# Designing an antibody Fv against the chromophore lyase CpcT

The target is chromophore lyase CpcT/CpeT from Paulinella chromatophora.

Target sequence: MSASLSQLVHQLSARFNNQQQAFDNPPLYAHIVVNCRPLVHLLPGSLLIEQSYAMDPLKPYRIRVLRAQTRDEKLIIFSYSLSDEQKYWGSVYEPERMLKIEEKDLQAIEGCNYIVRKKNSNFIGEVEPGCRCLVDRKGVTTYIVSKFELTNKGEMRTLDRGHNPVTHEQLWGSLGGVFEFNRTTDFSKEIPYDWIEEWKK

Starting Fv: VH: QVQLVQSGSELKKPGASVKVSCKASGYTFTSYDMNWVRQAPGQGLEWMGWINPRTGDTTYAQGFTGRFVFSLDTSVSTAYLQISSLKAEDTAVYYCAREWYSGYEDFDYWGQGTLVTVSS VL: DIQLTQSPSFLSASVGDRVTITCRASQGIDYYLAWYQQKPGKAPKLLIYKASYLQSGVPSRFSGSGSGTEFTLTISSLQPEDFATYYCQQYNNWPTFGGGTKVEIK

Modelled complex:
């Protein structure tokens, strides 16, 4: 179990970019950058994630703190929002600003955890069931259906869709299908050794 | 409810071709990679490669990069293995096997196998 | 390619016996190992994944252990339905299978 958790955090700790897909398929795929970077001063498994359009990397459309842990022999990524999100936009590019994020700034987002399964060297995560992960986008509240895959070759594939909480109609999400990201920067060597040692216990 | 149903056994002569089908049901076909595994009579299991049903991308194990072709028809949730220029050494049971979302996983569901016999 | 060596290749045992099968990898594969059971004329059946996790519906007499390069499958009390061939498979990289271990009645 501890080896899988360590590998999950290592594989998540990167910058991902779908440039090839976006340039090969306009206008079907927006050009997205996903940064996921260890918050080394917080509890083990904590990661800052910023998702942005590539043309506007310092204004992410989503910023969260994730915490990867094992629970009931399964891998779970817990999701947290940040108090005063705009204060921290772009912090993923500036380690000194990342260090200013404290545990008291995190608020658990019920229903937005990912249940993660390992297949071979790949991880597959899916937002927990129940249609409870609510996201506001352009003034409309939706619940998110989200699934990701991390491959042993540094690829990340994602599917994100927003649905009406009452009618369940899809209101937004990819028209062209699954987003396909490549790993462009590796942050895994920033993972503290004490996290790895704590997971061995 | 997940099922992989393969086409029936084949008896072929050397130099012929064969196309084995694997029809999937009970799950979203494009969410899982499809693998092919060979087992010669009295021998062990040998991974031949996989195909990604979302992209059509294929990977062939060493030794399977010539006469062996994987393909799909997603409209009927079916994967195919075509073997051309058949040789006696191609006599084997051929299995399709599903894996979750990528090309490097354990195989949770298998087809029943298709025996291909190549004899003069 | 990562080679898997199973031992023994053949094993004769009685109902009720404890059976241990080993699988050794040519390089480190962490926990990325599965065990399959295959009966004559049937497709392989997944027993163990991630070296030690029991697949749903598999009896608790089956267990797996190991990491890195050395792994074991154990059947704590062999039953009549357990006479079969067992294969290990690694998936740290492109999948490869061990040569198999045939378990027969003594």
């Amino acid at each position: 179990m501890s080896a899988s958790l360590s590998q999950l955090v290592h594989q998540l700790s990167a910058r991902f970019n779908n440039q090839q897909q976006a340039f090969d398929n306009p206008p079907l795929y927006a050009h997205i950058v996903v940064n996921c970077r260890p918050l080394v001063h917080l509890l083990p498994g904590s990661l800052l994630i910023e998702q942005s359009y590539a043309m506007d990397p310092l204004k992410p459309y989503r910023i969260r703190v994730l915490r990867a842990q094992t629970r009931d022999e399964k891998l779970i990524i817990f999701s947290y929002s940040l108090s005063d999100e705009q204060k921290y936009w772009g912090s993923v590019y500036e380690p000194e600003r990342m260090l200013k994020i404290e545990e008291k700034d995190l608020q658990a987002i019920e229903g937005c955890n990912y249940i993660v399964r390992k297949k071979n060297s790949n991880f597959i995560g899916e937002v927990e069931p129940g249609c409870r992960c609510l996201v506001d986008r352009k003034g409309v509240t939706t619940y998110i259906v989200s699934k990701f895959e991390l491959t042993n070759k540094g690829e990340m594939r994602t599917l994100d869709r927003g649905h009406n909480p009452v009618t369940h109609e899809q209101l937004w999400g990819s028209l062209g299908g699954v987003f396909e990201f490549n790993r462009t920067t590796d942050f895994s060597k920033e993972i503290p050794y004490d996290w790895i040692e704590e997971w061995k216990k | 409810q997940v099922q992989l149903v393969q086409s029936g056994s084949e008896l072929k002569k050397p130099g012929a071709s064969v196309k084995v089908s694997c029809k999937a049901s009970g799950y979203t076909f494009t969410s899982y990679d499809m693998n092919w595994v060979r087992q010669a009579p009295g021998q062990g299991l040998e991974w031949m490669g996989w195909i990604n049903p979302r992209t059509g991308d294929t990977t062939y194990a060493q030794g399977f990069t010539g006469r062996f072709v994987f393909s799909l028809d997603t409209s009927v949730s079916t994967a195919y293995l075509q073997i051309s220029s058949l040789k006696a050494e191609d006599t084997a049971v051929y299995y399709c096997a599903r894996e979750w979302y990528s090309g490097y996983e354990d195989f949770d569901y298998w087809g029943q196998g298709t025996l291909v016999t190549v004899s003069s | 390619d990562i080679q898997l060596t199973q031992s023994p290749s053949f094993l004769s045992a009685s109902v009720g016996d404890r059976v241990t099968i080993t699988c050794r990898a040519s390089q480190g594969i962490d926990y990325y190992l599965a065990w399959y059971q295959q009966k004559p004329g049937k497709a392989p059946k997944l027993l163990i994944y991630k070296a030690s996790y029991l697949q749903s519906g598999v009896p608790s007499r089956f267990s797996g252990s190991g990491s890195g390069t050395e792994f074991t499958l154990t059947i704590s009390s062999l039953q009549p339905e357990d006479f079969a061939t067992y294969y290990c498979q690694q998936y740290n990289n492109w999948p490869t299978f061990g040569g198999g271990t045939k378990v027969e009645i003594k």

All structures and changes in binding described here are computed, and none has been checked by experiment.

## CDR-H3 and the light-chain loops

What does H:Y101V/H:Y104H/H:E105H do in CDR-H3? (H: and L: mark the binder's sequentially numbered heavy and light chains; unprefixed residues are the target's.) The starting design, our first reference, has no reliable pose to read contacts from. The variant ranks just as poorly and also lacks a dependable pose.

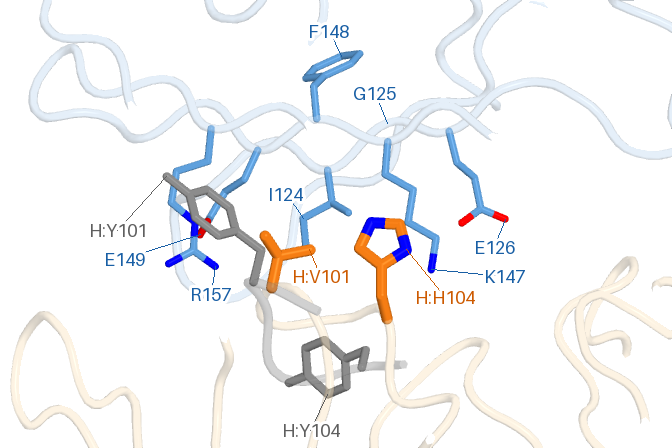
H:Y104H and H:Y101V near Ile124, Lys147 and Glu149, with the old binder laid onto the new pose, old side chains gray, new ones orange and target residues blue. Only one of the repeated predictions is pictured each time, with dashes for its possible hydrogen bonds; the description keeps to bonds found in a majority of the models.

What about replacing tyrosines in CDR-H3, L1 and L3 with H:Y101H/L:Y32D/L:Y91V? The ranking stays equally poor. With no trustworthy pose there are no contacts to interpret, and the start remains the reference.

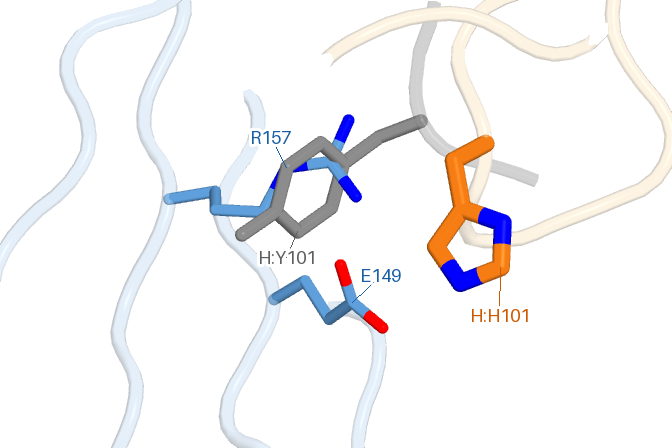
H:Y101H near Glu149 and Arg157, with the old binder overlaid on the new pose.

How does H:Y101F/L:K50H/L:Y53T fare, reaching into CDR-L2? It ranks far better and becomes the reference. H:Phe101 lies against Glu149 and Arg157, L:His50 hydrogen-bonds to Glu126 and rests on Pro129, and L:Thr53 grazes Cys131 and Tyr143. Shorter CDR-L2 side chains may let the loop settle, but no single replacement can be credited.

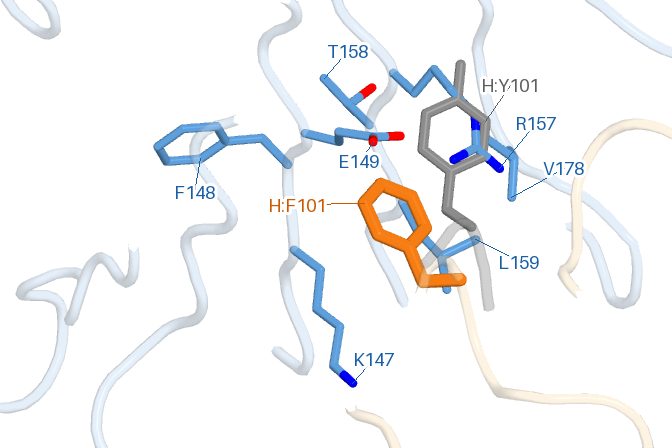
H:Y101F near Lys147, Glu149 and Arg157, with the old binder overlaid on the new pose.

## CDR-L2 and the target's Glu126 to Cys131 stretch

What happens with H:S102T/L:H50Y? H:Ser102, in CDR-H3, has no steady partner, while L:His50 bonds to Glu126. Predicted binding is about the same, so the reference stands. The tyrosine contacts Glu126 and Pro129 without that bond, the threonine only brushes the target, and CDR-H1 loses Val178.

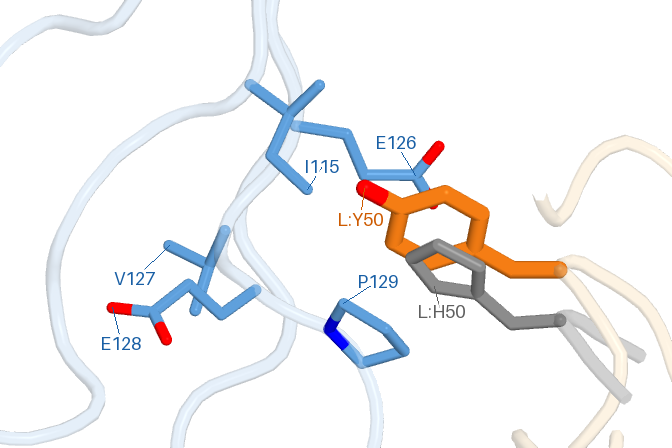
L:H50Y beside Glu126 and Pro129.

How does H:W100D/H:F101W/L:H50Y compare? In CDR-H3, H:Trp100 covers Lys147 and Leu159, and H:Phe101 meets Glu149 and Arg157. This round ranks far worse, and the pose becomes unreliable. Putting a small acid where a large ring covered nonpolar surface is a plausible cause, although extra bulk at H:101 may contribute.

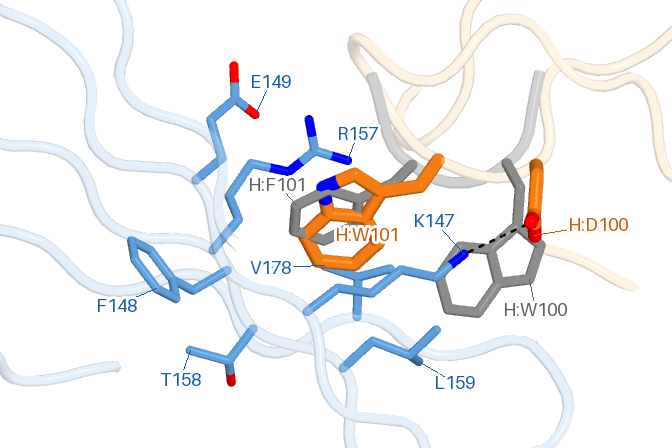
H:F101W and H:W100D near Lys147, Arg157 and Leu159.

Does H:S31T/L:H50Y shift the ranking? H:Ser31, in CDR-H1, touches Val178 and bonds to Arg157 and Glu180; L:His50 still holds Glu126. The design ranks level and is not kept. Threonine preserves serine's contacts, and tyrosine spreads over Glu126, Glu128 and Pro129, bonding to the Val127 backbone. One hydrogen bond may simply substitute for another.

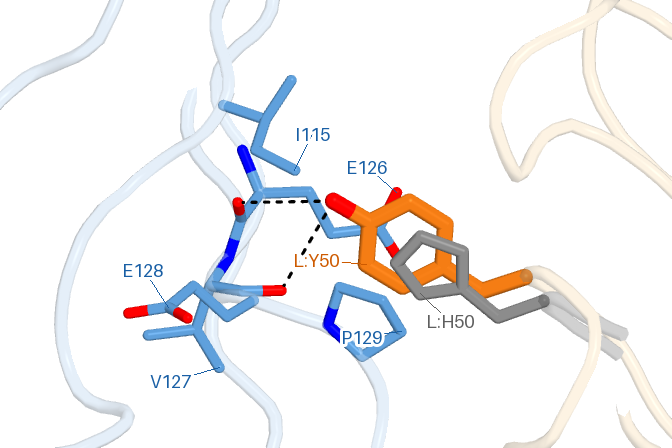
L:H50Y along Glu126, Val127, Glu128 and Pro129.

What does L:T53N do alone, where threonine only skims Cys131 and Tyr143? It is predicted to strengthen binding and joins the reference. Asparagine sits against Cys131 and bonds to the Gly130 backbone, probably because its amide reaches farther than threonine's hydroxyl. H:Trp100 also gains a backbone hydrogen bond to Arg157.

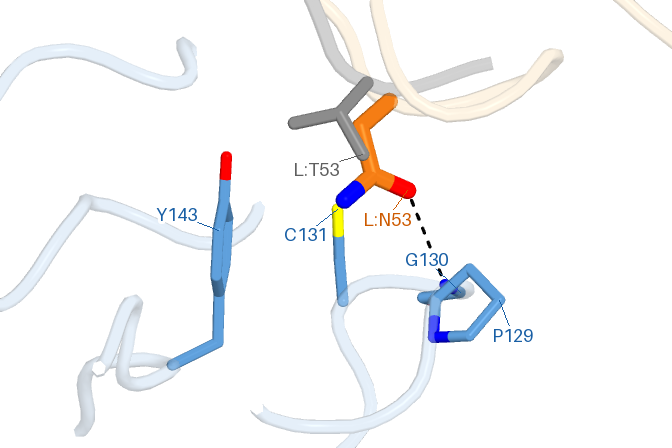
L:T53N beside Gly130, Cys131 and Tyr143.

Where does L:H50Y/L:N53T/L:N93D land? It replaces the residues bonded to Glu126 and Gly130, plus a CDR-L3 asparagine with no steady contact. It ranks about the same, leaving the reference unchanged. Tyrosine bonds to the Glu126 and Val127 backbones, perhaps offsetting the lost Gly130 bond and another from L:Ser56 to Gln170. L:Asp93 finds no lasting partner.

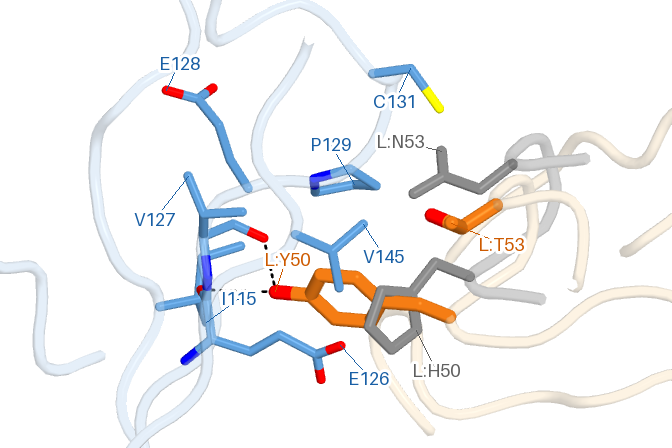
L:H50Y and L:N53T near Glu126, Val127 and Cys131.

What if that CDR-L2 pair accompanies smaller CDR-H3 residues, in H:E99G/H:F101S/L:H50Y/L:N53T? H:Glu99 has no steady contact, and H:Phe101 now lies against Lys119, Ile124 and Glu149. This ranks better, and all four replacements carry forward. L:Tyr50 again bonds to Val127, while H:Ser101 makes only glancing contact and H:Gly99 nothing steady. The contacts do not explain the gain; the loop may fit more easily with less bulk or charge.

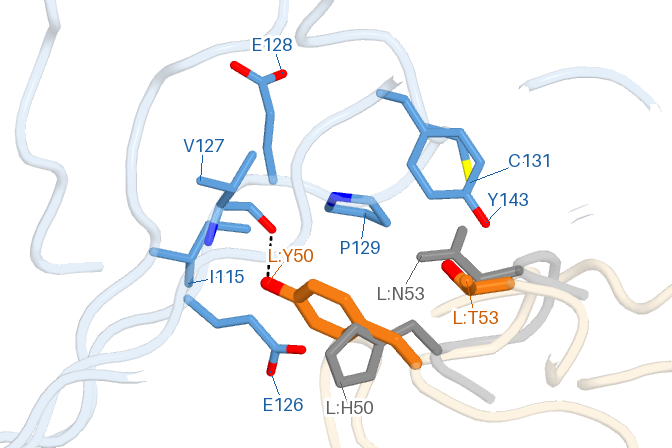
L:H50Y and L:N53T near Val127, Pro129 and Cys131.

## CDR-H3 and CDR-L1 along the target's strands

Does H:S102G matter, given that this serine hydrogen-bonds to Glu149? Predicted binding hardly moves, and serine stays. Glycine just brushes Ile124, but a new salt bridge from H:Asp106 to Lys147 may compensate for the missing hydroxyl.

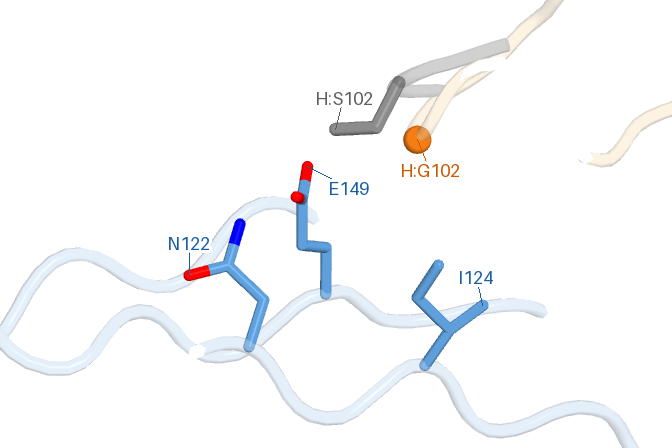
H:S102G near Asn122, Ile124 and Glu149.

What comes of H:W100F/L:Y31W/L:T53R? H:Trp100 covers Lys147, Phe148, Glu149 and Leu159; L:Tyr31, in CDR-L1, touches Ile115 and Pro129; L:Thr53 meets Cys131. The result is roughly a tie, so the reference holds. Phenylalanine fills much the same patch, L:Trp31 adds Lys74, and L:Arg53 forms a salt bridge with Glu126. Repulsion between H:Arg98 and Arg161, now close together, may cancel any benefit.

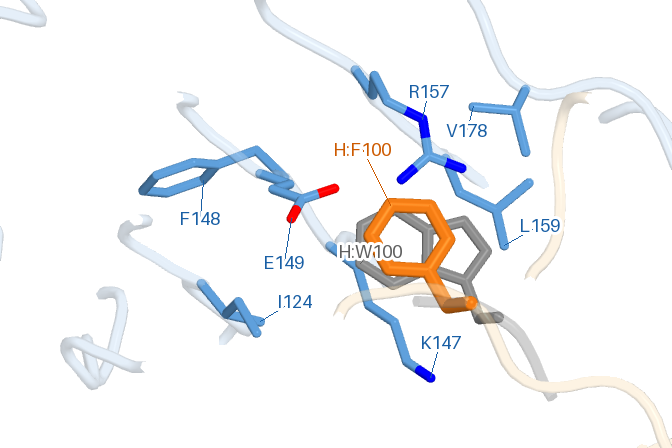
H:W100F among Lys147, Phe148, Leu159 and Val178.

How does the light chain take L:D30Y/L:Y50M? L:Asp30, in CDR-L1, scarcely reaches Lys74, while L:Tyr50 spans Glu126 to Pro129. The pair is predicted to weaken binding greatly. L:Tyr30 picks up Ile115, but methionine loses Glu128 and the Val127 bond, and L:Thr53 leaves Cys131. Losing the ring and hydroxyl may unseat CDR-L2, though either replacement could be responsible.

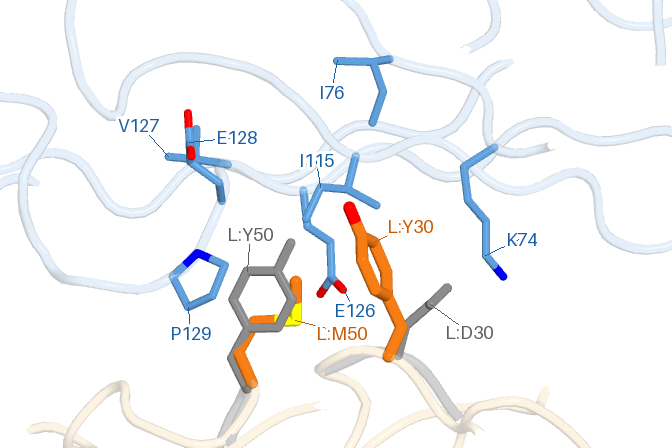
L:Y50M and L:D30Y near Ile115, Glu126 and Pro129.

## The loops around the target's Ile124, Lys147 and Arg157

What is the effect of H:E105Y/H:D106E in CDR-H3? H:Glu105 sits near the likewise negative Glu126, and H:Asp106 hardly reaches Lys147. The design ranks better and becomes the reference. Tyrosine rests on Ile124 and Lys147, and the longer H:Glu106 forms a salt bridge with Lys147. Relieved repulsion, added packing and better reach could all contribute.

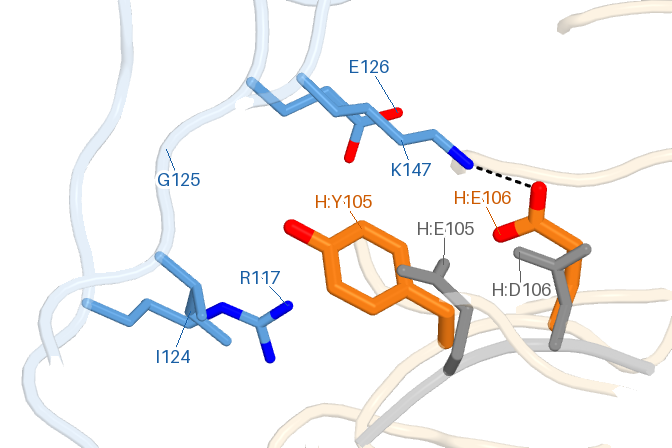
H:E105Y and H:D106E near Ile124, Glu126 and Lys147.

What if a ring moves along the loop, with H:S101F/H:S102G/H:Y105E? Here H:Ser101 bonds to Glu149, H:Ser102 has no steady partner, and H:Tyr105 covers Ile124 and Lys147. This ranks worse. Phenylalanine makes broad contact, including Phe148 and Leu159, but H:Glu105 holds nothing steadily, H:Tyr104 loses Ile124, and H:Ser31 loses its Arg157 bond. Those losses seem to outweigh the new packing.

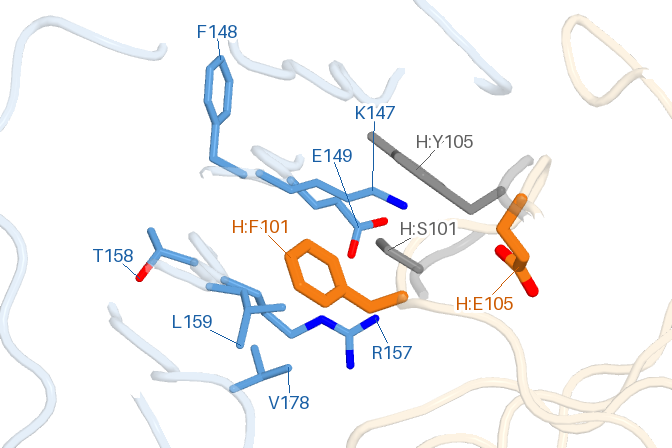
H:S101F and H:Y105E with Lys147, Glu149 and Leu159.

How does the interface respond to H:R54D/H:Y104H/L:Y32A? H:Arg54, in CDR-H2, lies against Arg157 despite their like charges. H:Tyr104 touches Lys119 and Ile124 and makes a backbone bond to Arg117, which L:Tyr32 also contacts. Predicted binding weakens sharply, and no reliable pose remains. Losing both tyrosines may cost more than removing the repulsion gains, but the effects cannot be separated.

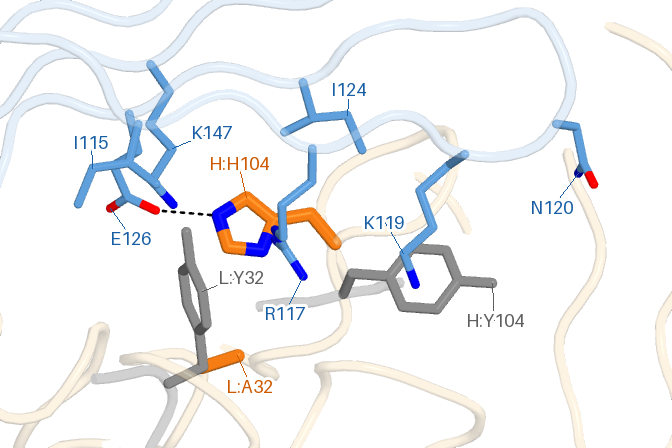
H:Y104H and L:Y32A near Arg117, Lys119 and Ile124.

What does H:W100F/L:T53R do on this reference, where tryptophan covers the Phe148 and Leu159 patch and threonine touches Cys131? It ranks about the same and is not adopted. Phenylalanine keeps tryptophan's partners, suggesting either ring serves. Arginine again pairs with Glu126, and H:Arg98 again approaches Arg161, possibly offsetting that.

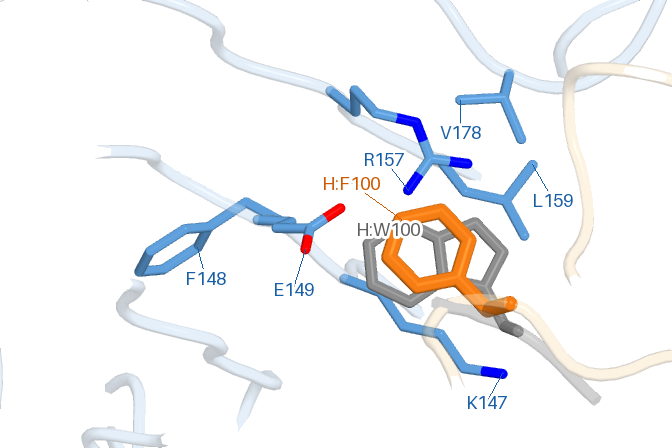
H:W100F beside Phe148, Arg157, Leu159 and Val178.

What follows from H:S101Y/H:Y109S, which replaces the serine bonded to Glu149 and a CDR-H3 tyrosine with no steady contact? Predicted binding is essentially unchanged, and the reference stays. H:Tyr101 bonds to Asn122 and leans on Ile124 and Glu149, while H:Tyr104 loses Ile124, which looks like an even trade.

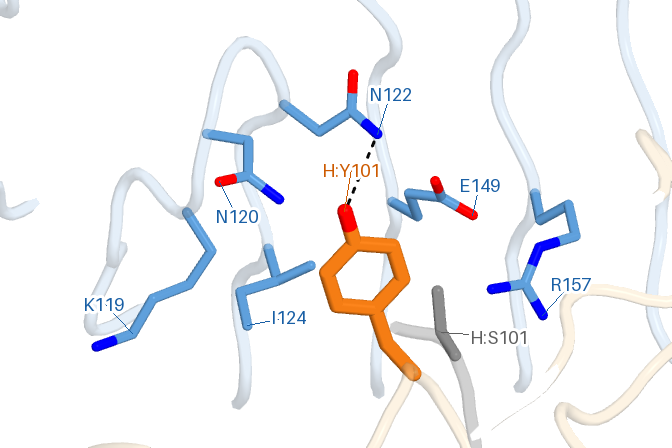
H:S101Y near Asn122, Ile124 and Glu149.

## The whole interface

The best design is the reference from the H:E105Y/H:D106E round. It carries H:E99G/H:Y101S/H:E105Y/H:D106E/L:K50Y/L:Y53T, ranks far better than the start and has a confidently predicted interface.

Final Fv: VH: QVQLVQSGSELKKPGASVKVSCKASGYTFTSYDMNWVRQAPGQGLEWMGWINPRTGDTTYAQGFTGRFVFSLDTSVSTAYLQISSLKAEDTAVYYCARGWSSGYYEFDYWGQGTLVTVSS VL: DIQLTQSPSFLSASVGDRVTITCRASQGIDYYLAWYQQKPGKAPKLLIYYASTLQSGVPSRFSGSGSGTEFTLTISSLQPEDFATYYCQQYNNWPTFGGGTKVEIK

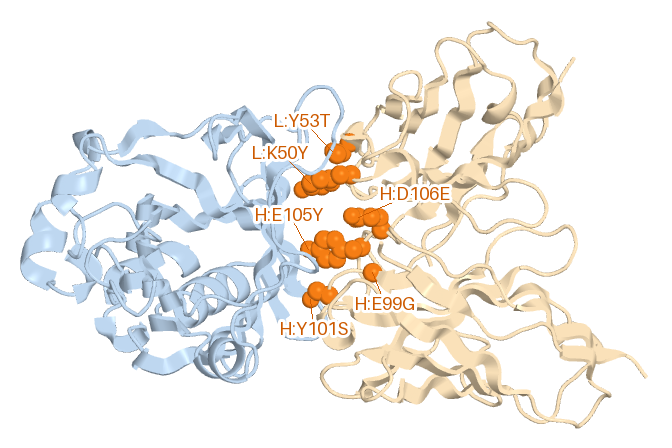
The final complex, with the target pale blue, the binder pale orange and side chains that differ from the start as orange spheres.

The predictions favor aromatic CDR-H3 side chains laid across the target's strands. Tryptophan or phenylalanine at H:100 covers Lys147, Phe148, Arg157, Leu159 and Val178, while tyrosines at H:104 and H:105 share Ile124. Glutamate at H:106 pairs with Lys147, and L:Tyr32 rests on Arg117. H:101 needs no large ring, and H:102 tolerates several small residues.

In CDR-L2, they favor side chains that can hydrogen-bond along Glu126 to Cys131: tyrosine or histidine at L:50, with a polar residue at L:53. Asparagine there outranks threonine beside L:His50, while threonine and arginine both serve beside L:Tyr50.

They disfavor an acid at H:105, near Glu126, and the combinations that put aspartate at H:100, put methionine at L:50, or strip the tyrosines from H:104 and L:32. Each of those warnings comes from replacements made together, so the blame on any one position is an inference.